An arginine projects from an exposed β-strand of the target, a bacterial DUF5615 domain-containing protein. Two more arginines follow it, alternating with leucines, and a helical stretch runs alongside. A 65-residue minibinder is modelled against this site. All structures and binding outcomes here are computed, and none has been measured.

Target sequence: MNLLIDNALSPRVAAGLRAAGHDAVHVLDYGMHAATDEAVFERAALESRVVVSADTDFGTLLALREATAPSVILFRAASLRRADDQVALILRALPSIEADLRRGAIVILERHRLRLRDLPIARQREEDA

Starting binder: MSLPERIYAEVARRFPGIEELRLMQYPGYATLAGRWRGDEEWEYYFADDDPRDFERVIALAERQQ

Co-folded model of the target and the binder:
């Protein structure tokens, strides 16, 4: 997979994914550690990369823009603080969802499960209650 | 029957509202995938061939019901 690791996760996560054979780049490699979510989105779309982040704003951006790309993995396993454990979780998830990520999906990745929706995720009526 | 297969059978029995239920087995772990009737979201549950995974997967599925 081609991946762009956002600043919410460490460069060690990108390195671990590269060691497993994925084309993973961290935003620090581009000097983008302080970039807006929009800039990260634009870079990921340009390079056909899946964004990996803990920041829920990426899900909000996908919904507001009715975007079909980039795909996003929202890392929601805060109890896993070690980069090695975070890499292991991502690597476990990827084989079952790679085809969906290539087509356009948002994935919420938790320690013991994931949830997946096809892009675009915007609906005519959203519940804000 | 392996532990992941037992989890699959129990989820299928207890939660008939989960459609397209599928077990994917890998070396050392498994993933159980399905979608609740009427939902656009897919659920994937991780199982590490640990007895505690049985109860955890059931509890996670109950919370989504």
């Amino acid at each position: 997979m081609n991946l762009l690791i956002d600043n919410a996760l460490s460069p060690r996560v990108a390195a671990g994914l590269r060691a497993a054979g994925h084309d993973a780049v961290h935003v620090l490699d581009y000097g983008m550690h302080a970039a807006t979510d929009e800039a990260v989105f634009e870079r990921a779309a340009l390079e056909s990369r899946v964004v990996v982040s803990a920041d829920t704003d990426f899900g909000t951006l996908l919904a507001l823009r009715e975007a079909t790309a980039p795909s996003v993995i929202l890392f929601r396993a805060a109890s896993l603080r070690r980069a090695d454990d975070q890499v292991a979780l991502i690597l476990r998830a990827l084989p079952s969802i790679e085809a969906d990520l290539r087509r356009g999906a948002i994935v919420i990745l938790e320690r013991h499960r994931l949830r997946l929706r096809d892009l675009p995720i915007a609906r005519q009526r959203e519940e804000d209650a | 029957m392996s532990l992941p297969e037992r989890i699959y059978a129990e989820v299928a029995r207890r939660f008939p509202g989960i459609e397209e239920l599928r077990l994917m087995q890998y070396p050392g772990y498994a993933t159980l995938a399905g979608r609740w009737r009427g939902d656009e979201e897919w659920e994937y549950y991780f199982a590490d061939d640990d007895p505690r995974d049985f109860e955890r997967v059931i509890a996670l599925a109950e919370r989504q019901q």

The binder's third strand pairs with the target through backbone hydrogen bonds, from Trp42, Tyr44 and Phe46 to the target's Leu116, Leu114 and His112. Acidic binder residues meet the row of target arginines, Arg113, Arg115 and Arg117, while the first two strands rest against the target's Arg92, Pro95 and Ser96.

For the G28D/E40R/E43D/L60V variant, predicted binding deteriorates sharply. In the starting binder, Glu40 forms a salt bridge with the target's Arg117, Glu43 and Leu60 meet its Arg113, and Gly28 makes no lasting contact. The variant cannot be placed reliably. Repulsion between the new Arg40 and Arg117 is plausible, but the four mutations cannot be separated here.

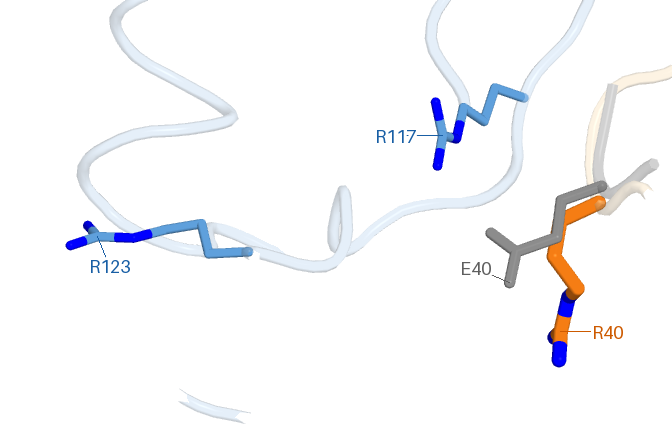
E40R near Arg117 and Arg123, with the old side chain in gray, the new one in orange and target residues in blue. These views use one predicted model apiece and draw its polar contacts as dashes; the text follows the consensus of the predictions, so the two can differ.

The predicted consequence of E41W is greatly weakened binding. Glu41, in the binder loop before the third strand, lies against the target's Arg115 and Arg117 and pairs its charge with Arg115. Tryptophan yields no dependable complex, perhaps because a bulky, neutral ring replaces a carboxylate between two positive charges.

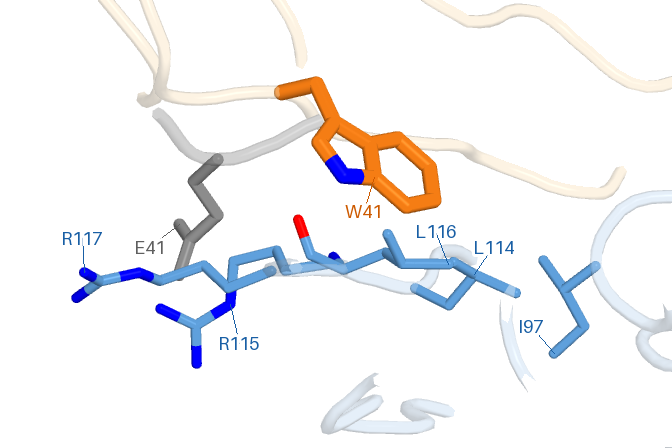
E41W laid onto the earlier pose, near the target's Arg115, Leu116 and Arg117.

For binding to the target, F46Y is predicted to be highly detrimental. The binder's Phe46 nestles among target residues that include Leu89, Ala93, Leu109 and Leu114. With tyrosine, no convincing arrangement emerges. The added hydroxyl may crowd this largely nonpolar recess, or be buried there without a partner.

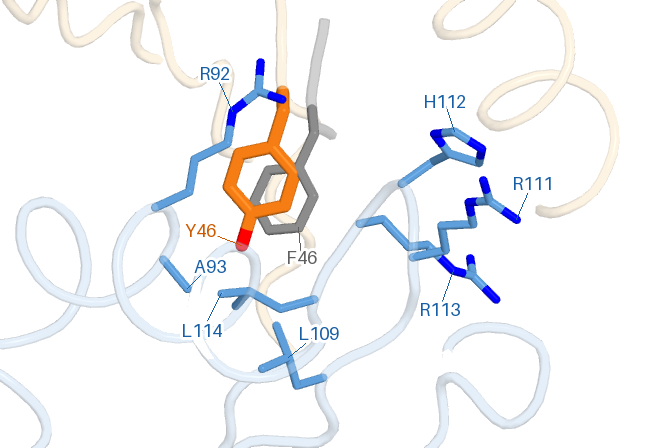
F46Y among the target's Arg92, Ala93, Leu109, His112 and Leu114.

After E43D, the binder is expected to bind tighter. Glu43, on the third strand, forms a salt bridge with the target's Arg113 and leans on Arg115, whereas the shorter aspartate only grazes these residues and Leu114. The charge is kept, but the reduced contact does not explain the gain. E43D is carried forward.

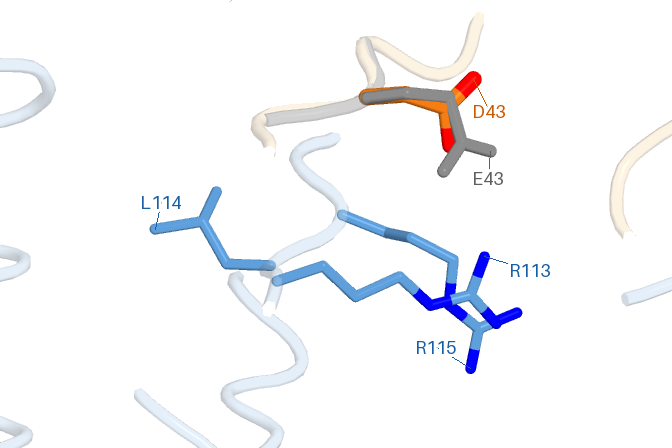
E43D opposite the target's Arg113, Leu114 and Arg115.

For the Y44Q variant, modelled binding falls far below that of the best design so far. In the middle of the binder's pairing strand, Tyr44 covers the target's Ser96, Ile97, Leu114 and Leu116. Glutamine gives no trustworthy pose, suggesting that a flexible polar chain cannot replace a broad ring on this mostly hydrophobic patch.

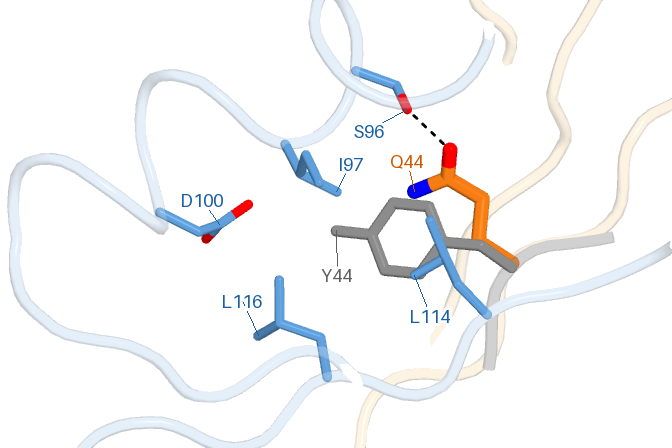
Y44Q beside the target's Ser96, Ile97, Leu114 and Leu116.

The computed consequence of D43E/Y45F/F54W/Q64N is much weaker binding. The binder's Glu43 regains its salt bridge with the target's Arg113, and Phe45 lies against that arginine as tyrosine does. On the second helix, Asn64 loses the hydrogen bond that Gln64 makes to Arg113, while position 54 stays off the interface. Undoing E43D may contribute, though no mutation is isolated.

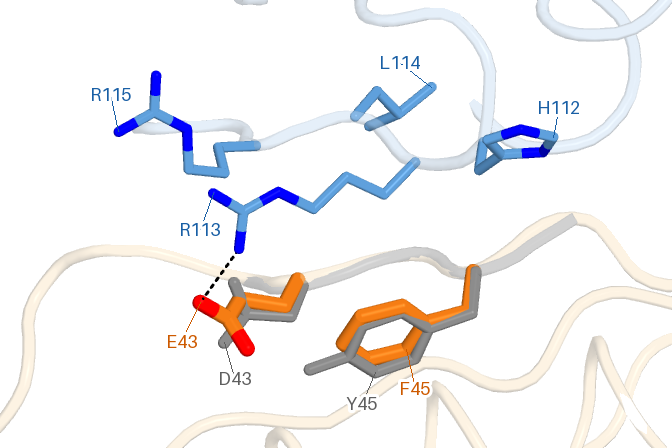
D43E and Y45F near target residues His112 through Arg115.

R22E/Y45F/R52E/Q64R is strongly detrimental to predicted binding. The binder's Arg22 and Arg52 have no regular target partner, while Tyr45 and Gln64 both engage the target's Arg113. No reliable complex is found. Arg64 could bring like charges together, but any of the other mutations may share responsibility.

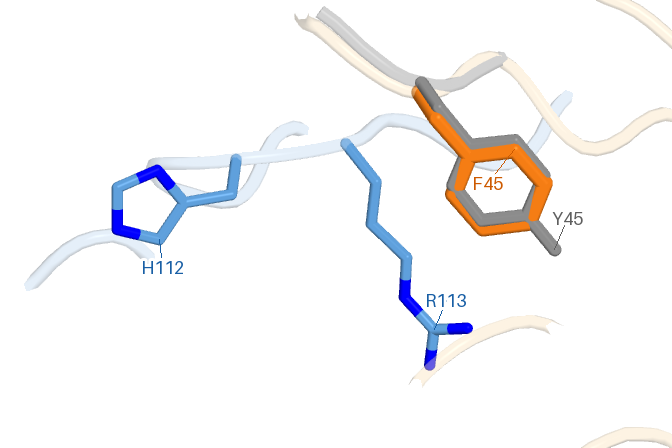
Y45F with the target's His112 and Arg113.

After E40F/E41H/Y44F/F46Y, the binder is predicted to bind far more loosely. Two of its loop carboxylates disappear from beside the target's Arg117, and both rings that touch Leu114 change. The pose becomes uncertain. F46Y is already damaging alone, so this result says little about phenylalanine at position 44.

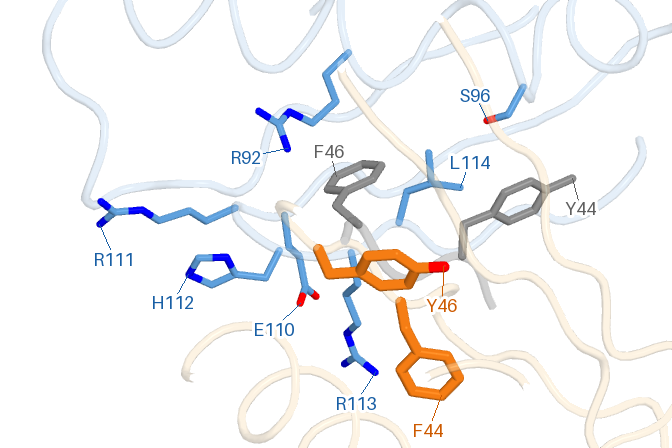
F46Y and Y44F laid onto the earlier pose, near the target's Arg92, Ser96, His112 and Leu114.

For the Y44L variant, predicted binding deteriorates. The binder's Leu44 keeps the backbone hydrogen bond and packing with the target's Leu114 but gives up tyrosine's contacts with Ser96, Ile97 and Leu116. Its Phe46 also loses touch with Leu114, although Tyr26 and Thr31 gain hydrogen bonds to Ser96. The setback is milder than with glutamine, suggesting that both hydrophobicity and breadth matter.

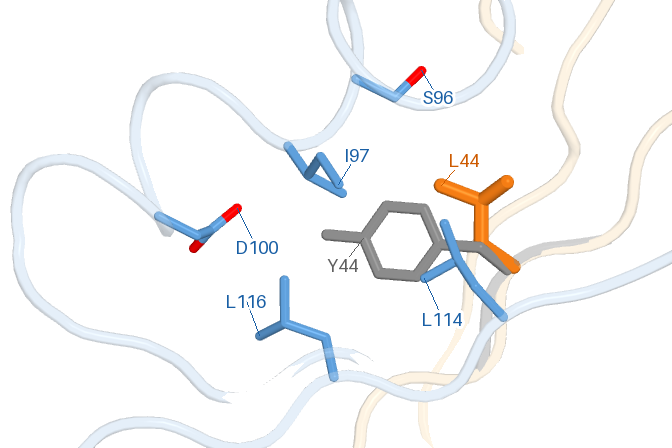
Y44L facing the target's Ser96, Ile97, Leu114 and Leu116.

The expected consequence of R56P is severely weakened binding. Arg56 extends from the binder's second helix to rest on the target's His112, and the proline variant finds no settled position. Proline lacks both arginine's reach and a backbone amide hydrogen, so it may remove the contact and distort the helix too.

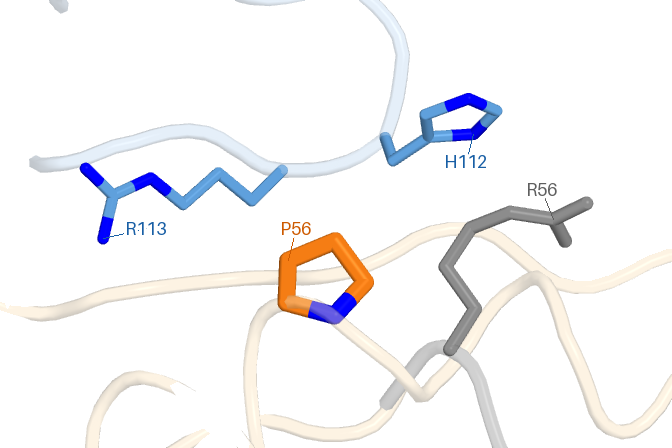
R56P laid onto the earlier pose, beside the target's His112 and Arg113.

For modelled binding, D48W is highly detrimental. The binder's loop residue Asp48 forms a salt bridge with the target's Arg92, whereas tryptophan merely lies against it. Nearby, Phe46 loses its packing with Arg92 and Ala93. A new hydrogen bond from the binder's Thr31 to Ser96 apparently cannot offset the lost charge pair and disturbed fit.

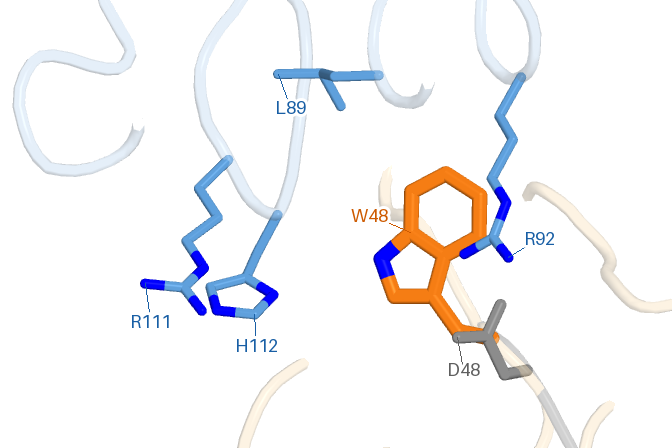
D48W near the target's Leu89, Arg92, Arg111 and His112.

After T31V, the binder is predicted to bind tighter. Thr31, on its second strand, only brushes the target's Ser96, while valine settles against it. Exchanging a hydroxyl for a methyl preserves the branched shape that suits a strand and may make burial easier. Although the binder's Phe46 loses contact with Arg92, T31V joins E43D in the best design so far.

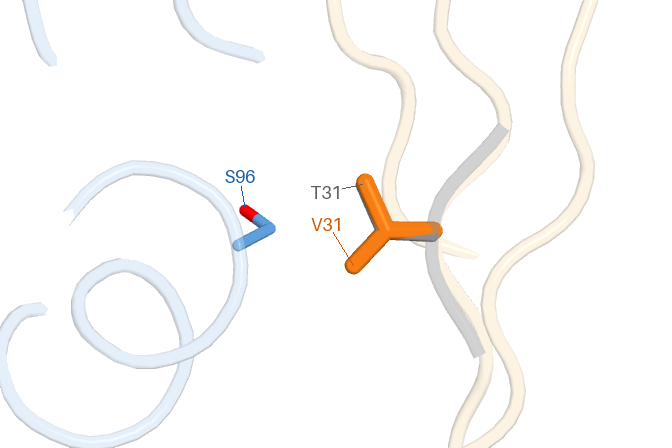
T31V next to the target's Ser96.

For the D39S/E41D/F46N/L60W variant, predicted binding improves. The binder's Asn46 gives up phenylalanine's nonpolar contacts, keeps the backbone bond to the target's His112 and adds a hydrogen bond to Arg92. Unlike tyrosine, it may be short enough to find a polar partner without entering the recess. Asp41 forms salt bridges with the target's Arg115 and Arg117, where Glu41 by this stage only rests on Arg117.

Position 39 remains out of contact, and Trp60 lacks leucine's packing against the target's Arg113. Elsewhere in the binder, Asp43 now pairs with Arg113 and Arg115 and the Ala30 backbone bonds to Arg92, while Tyr26 and Gln64 lose hydrogen bonds. The richer polar network plausibly explains the gain, but no single mutation can be credited. All four are carried forward.

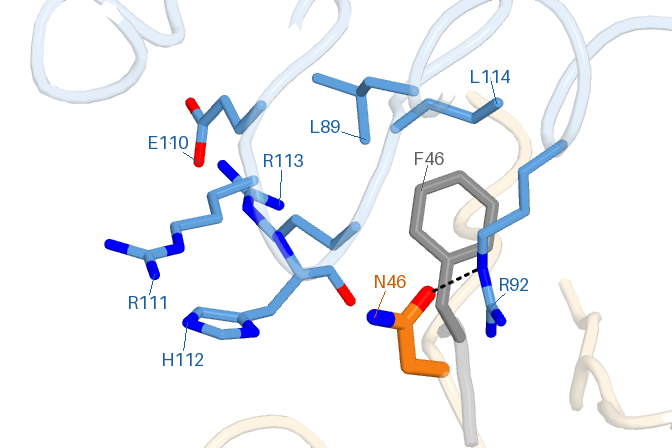
F46N among the target's Leu89, Arg92, His112 and Leu114.

The predicted consequence of Y26E/D41E/Y45F/N46F is greatly weakened binding. The binder's Phe46 refills the recess, but the hydrogen bonds from positions 46 and 30 to the target's Arg92 vanish. Glu41 lacks aspartate's salt bridges, Phe45 lacks the hydrogen bond Tyr45 now makes to Arg113, and Glu26 only skims the target's Pro95 and Ser96, which Tyr26 covers. Restored hydrophobic packing seems insufficient to repay these losses.

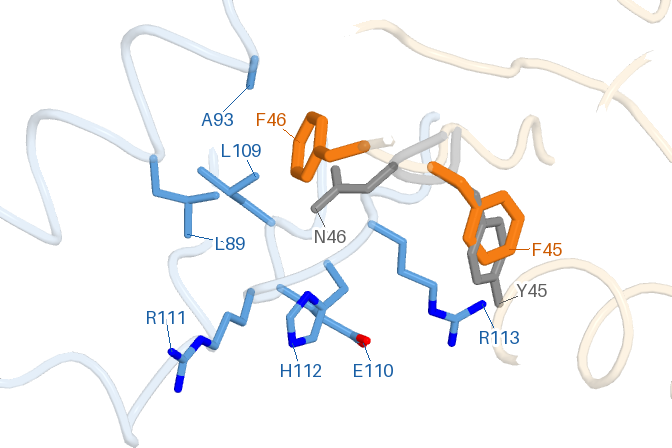
N46F and Y45F with the target's Leu89, Ala93, Leu109, His112 and Arg113.

For binding to the target, Y45F alone is computed to be strongly detrimental. The binder's ring still lies against the target's Arg113, but their hydrogen bond is gone. Glu40 also loses packing with Arg117, while Tyr26 gains a bond to the Ser96 backbone. Since only a hydroxyl is removed, that group appears important, and its absence may have hurt the earlier variants containing Y45F.

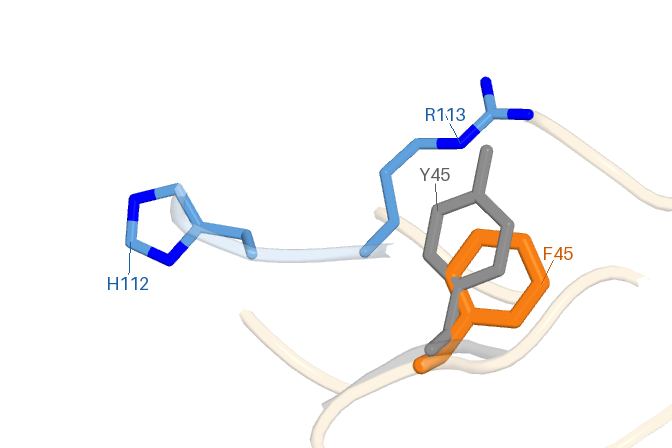
Y45F beside the target's His112 and Arg113.

After R56M, the binder is expected to bind much more loosely. Its Arg56 now both touches the target's His112 and hydrogen-bonds to it. Methionine preserves only the packing, and the salt bridge from the binder's Asp43 to Arg113 also disappears. A long side chain is apparently not enough without the polar tip.

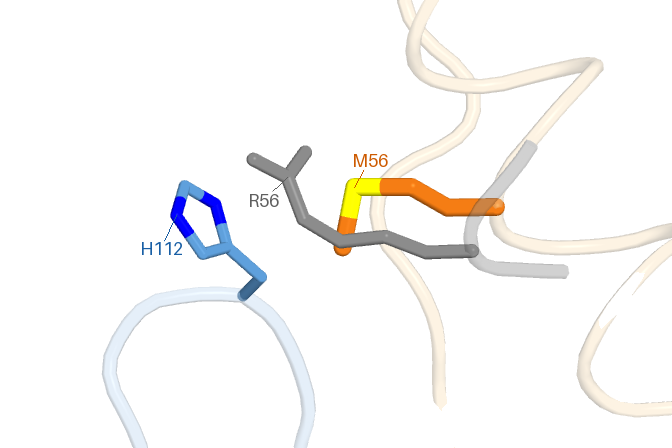
R56M next to the target's His112.

For the Q25N variant, computed binding deteriorates steeply. Neither amide makes lasting contact with the target from this position on the binder's first strand. The hydrogen bond between its Arg56 and the target's His112 is lost, hinting at an indirect effect, but the local contacts do not explain the result.

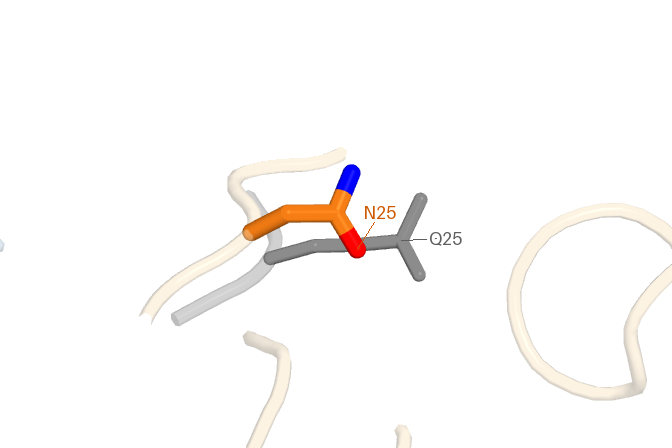
Q25N, with no target residue close enough to be drawn.

The modelled consequence of D41E/W42Y/D49P/R56E is far weaker binding. Three binder contacts are altered together: Asp41 with the target's Arg115 and Arg117, Trp42 with Leu116, and Arg56 with His112. Asp49 has no steady partner, though proline could reshape its loop. No credible pose results, and the cause cannot be narrowed to one mutation.

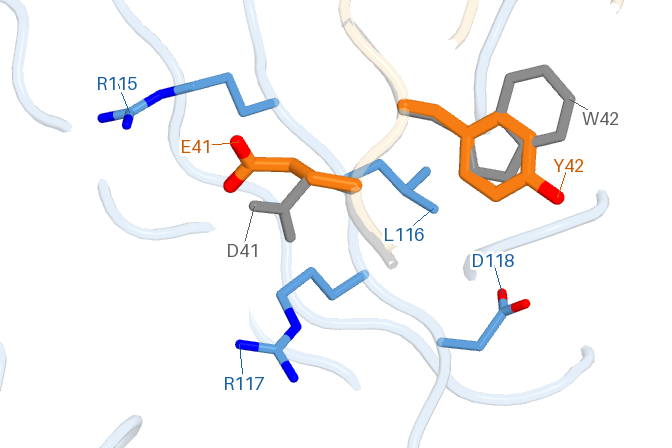
D41E and W42Y near the target's Arg115, Leu116, Arg117 and Asp118.

The best design overall carries T31V/D39S/E41D/E43D/F46N/L60W. It is predicted to bind far better than the starting binder, with a confidently modelled interface.

Final binder: MSLPERIYAEVARRFPGIEELRLMQYPGYAVLAGRWRGSEDWDYYNADDDPRDFERVIAWAERQQ

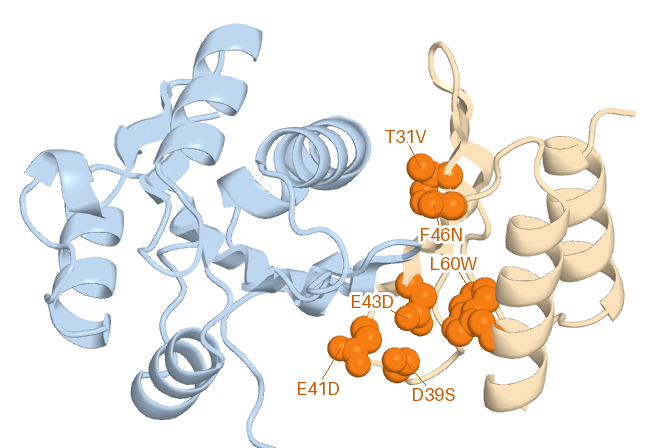
The whole final complex, with the target in pale blue, the binder in pale orange and side chains that differ from the start as orange spheres.

The predictions favor a binder strand that pairs with the target's backbone through positions 42, 44 and 46, with Trp42 against the target's Leu116 and a broad aromatic ring at 44. Around it they favor acids facing arginines: Glu40 and the short Asp41 and Asp43 along the target's Arg113, Arg115 and Arg117, and Asp48 opposite Arg92. Binder positions 45 and 56 do best with side chains that both pack and hydrogen-bond, tyrosine for Arg113 and arginine for His112. Valine is preferred to threonine at 31, although its Ser96 contact is not evident in the final complex, where Met24, Tyr26 and Tyr29 cover the target's helical stretch. Asp41 and Asn46 are supported only as part of a combination.

The predictions argue against replacing the acids at binder positions 41 and 48 with tryptophan, shrinking Tyr44 to leucine or glutamine, placing tyrosine at 46, or removing the polar tips at 45 and 56. They also disfavor shortening Gln25, even though it makes no steady contact with the target.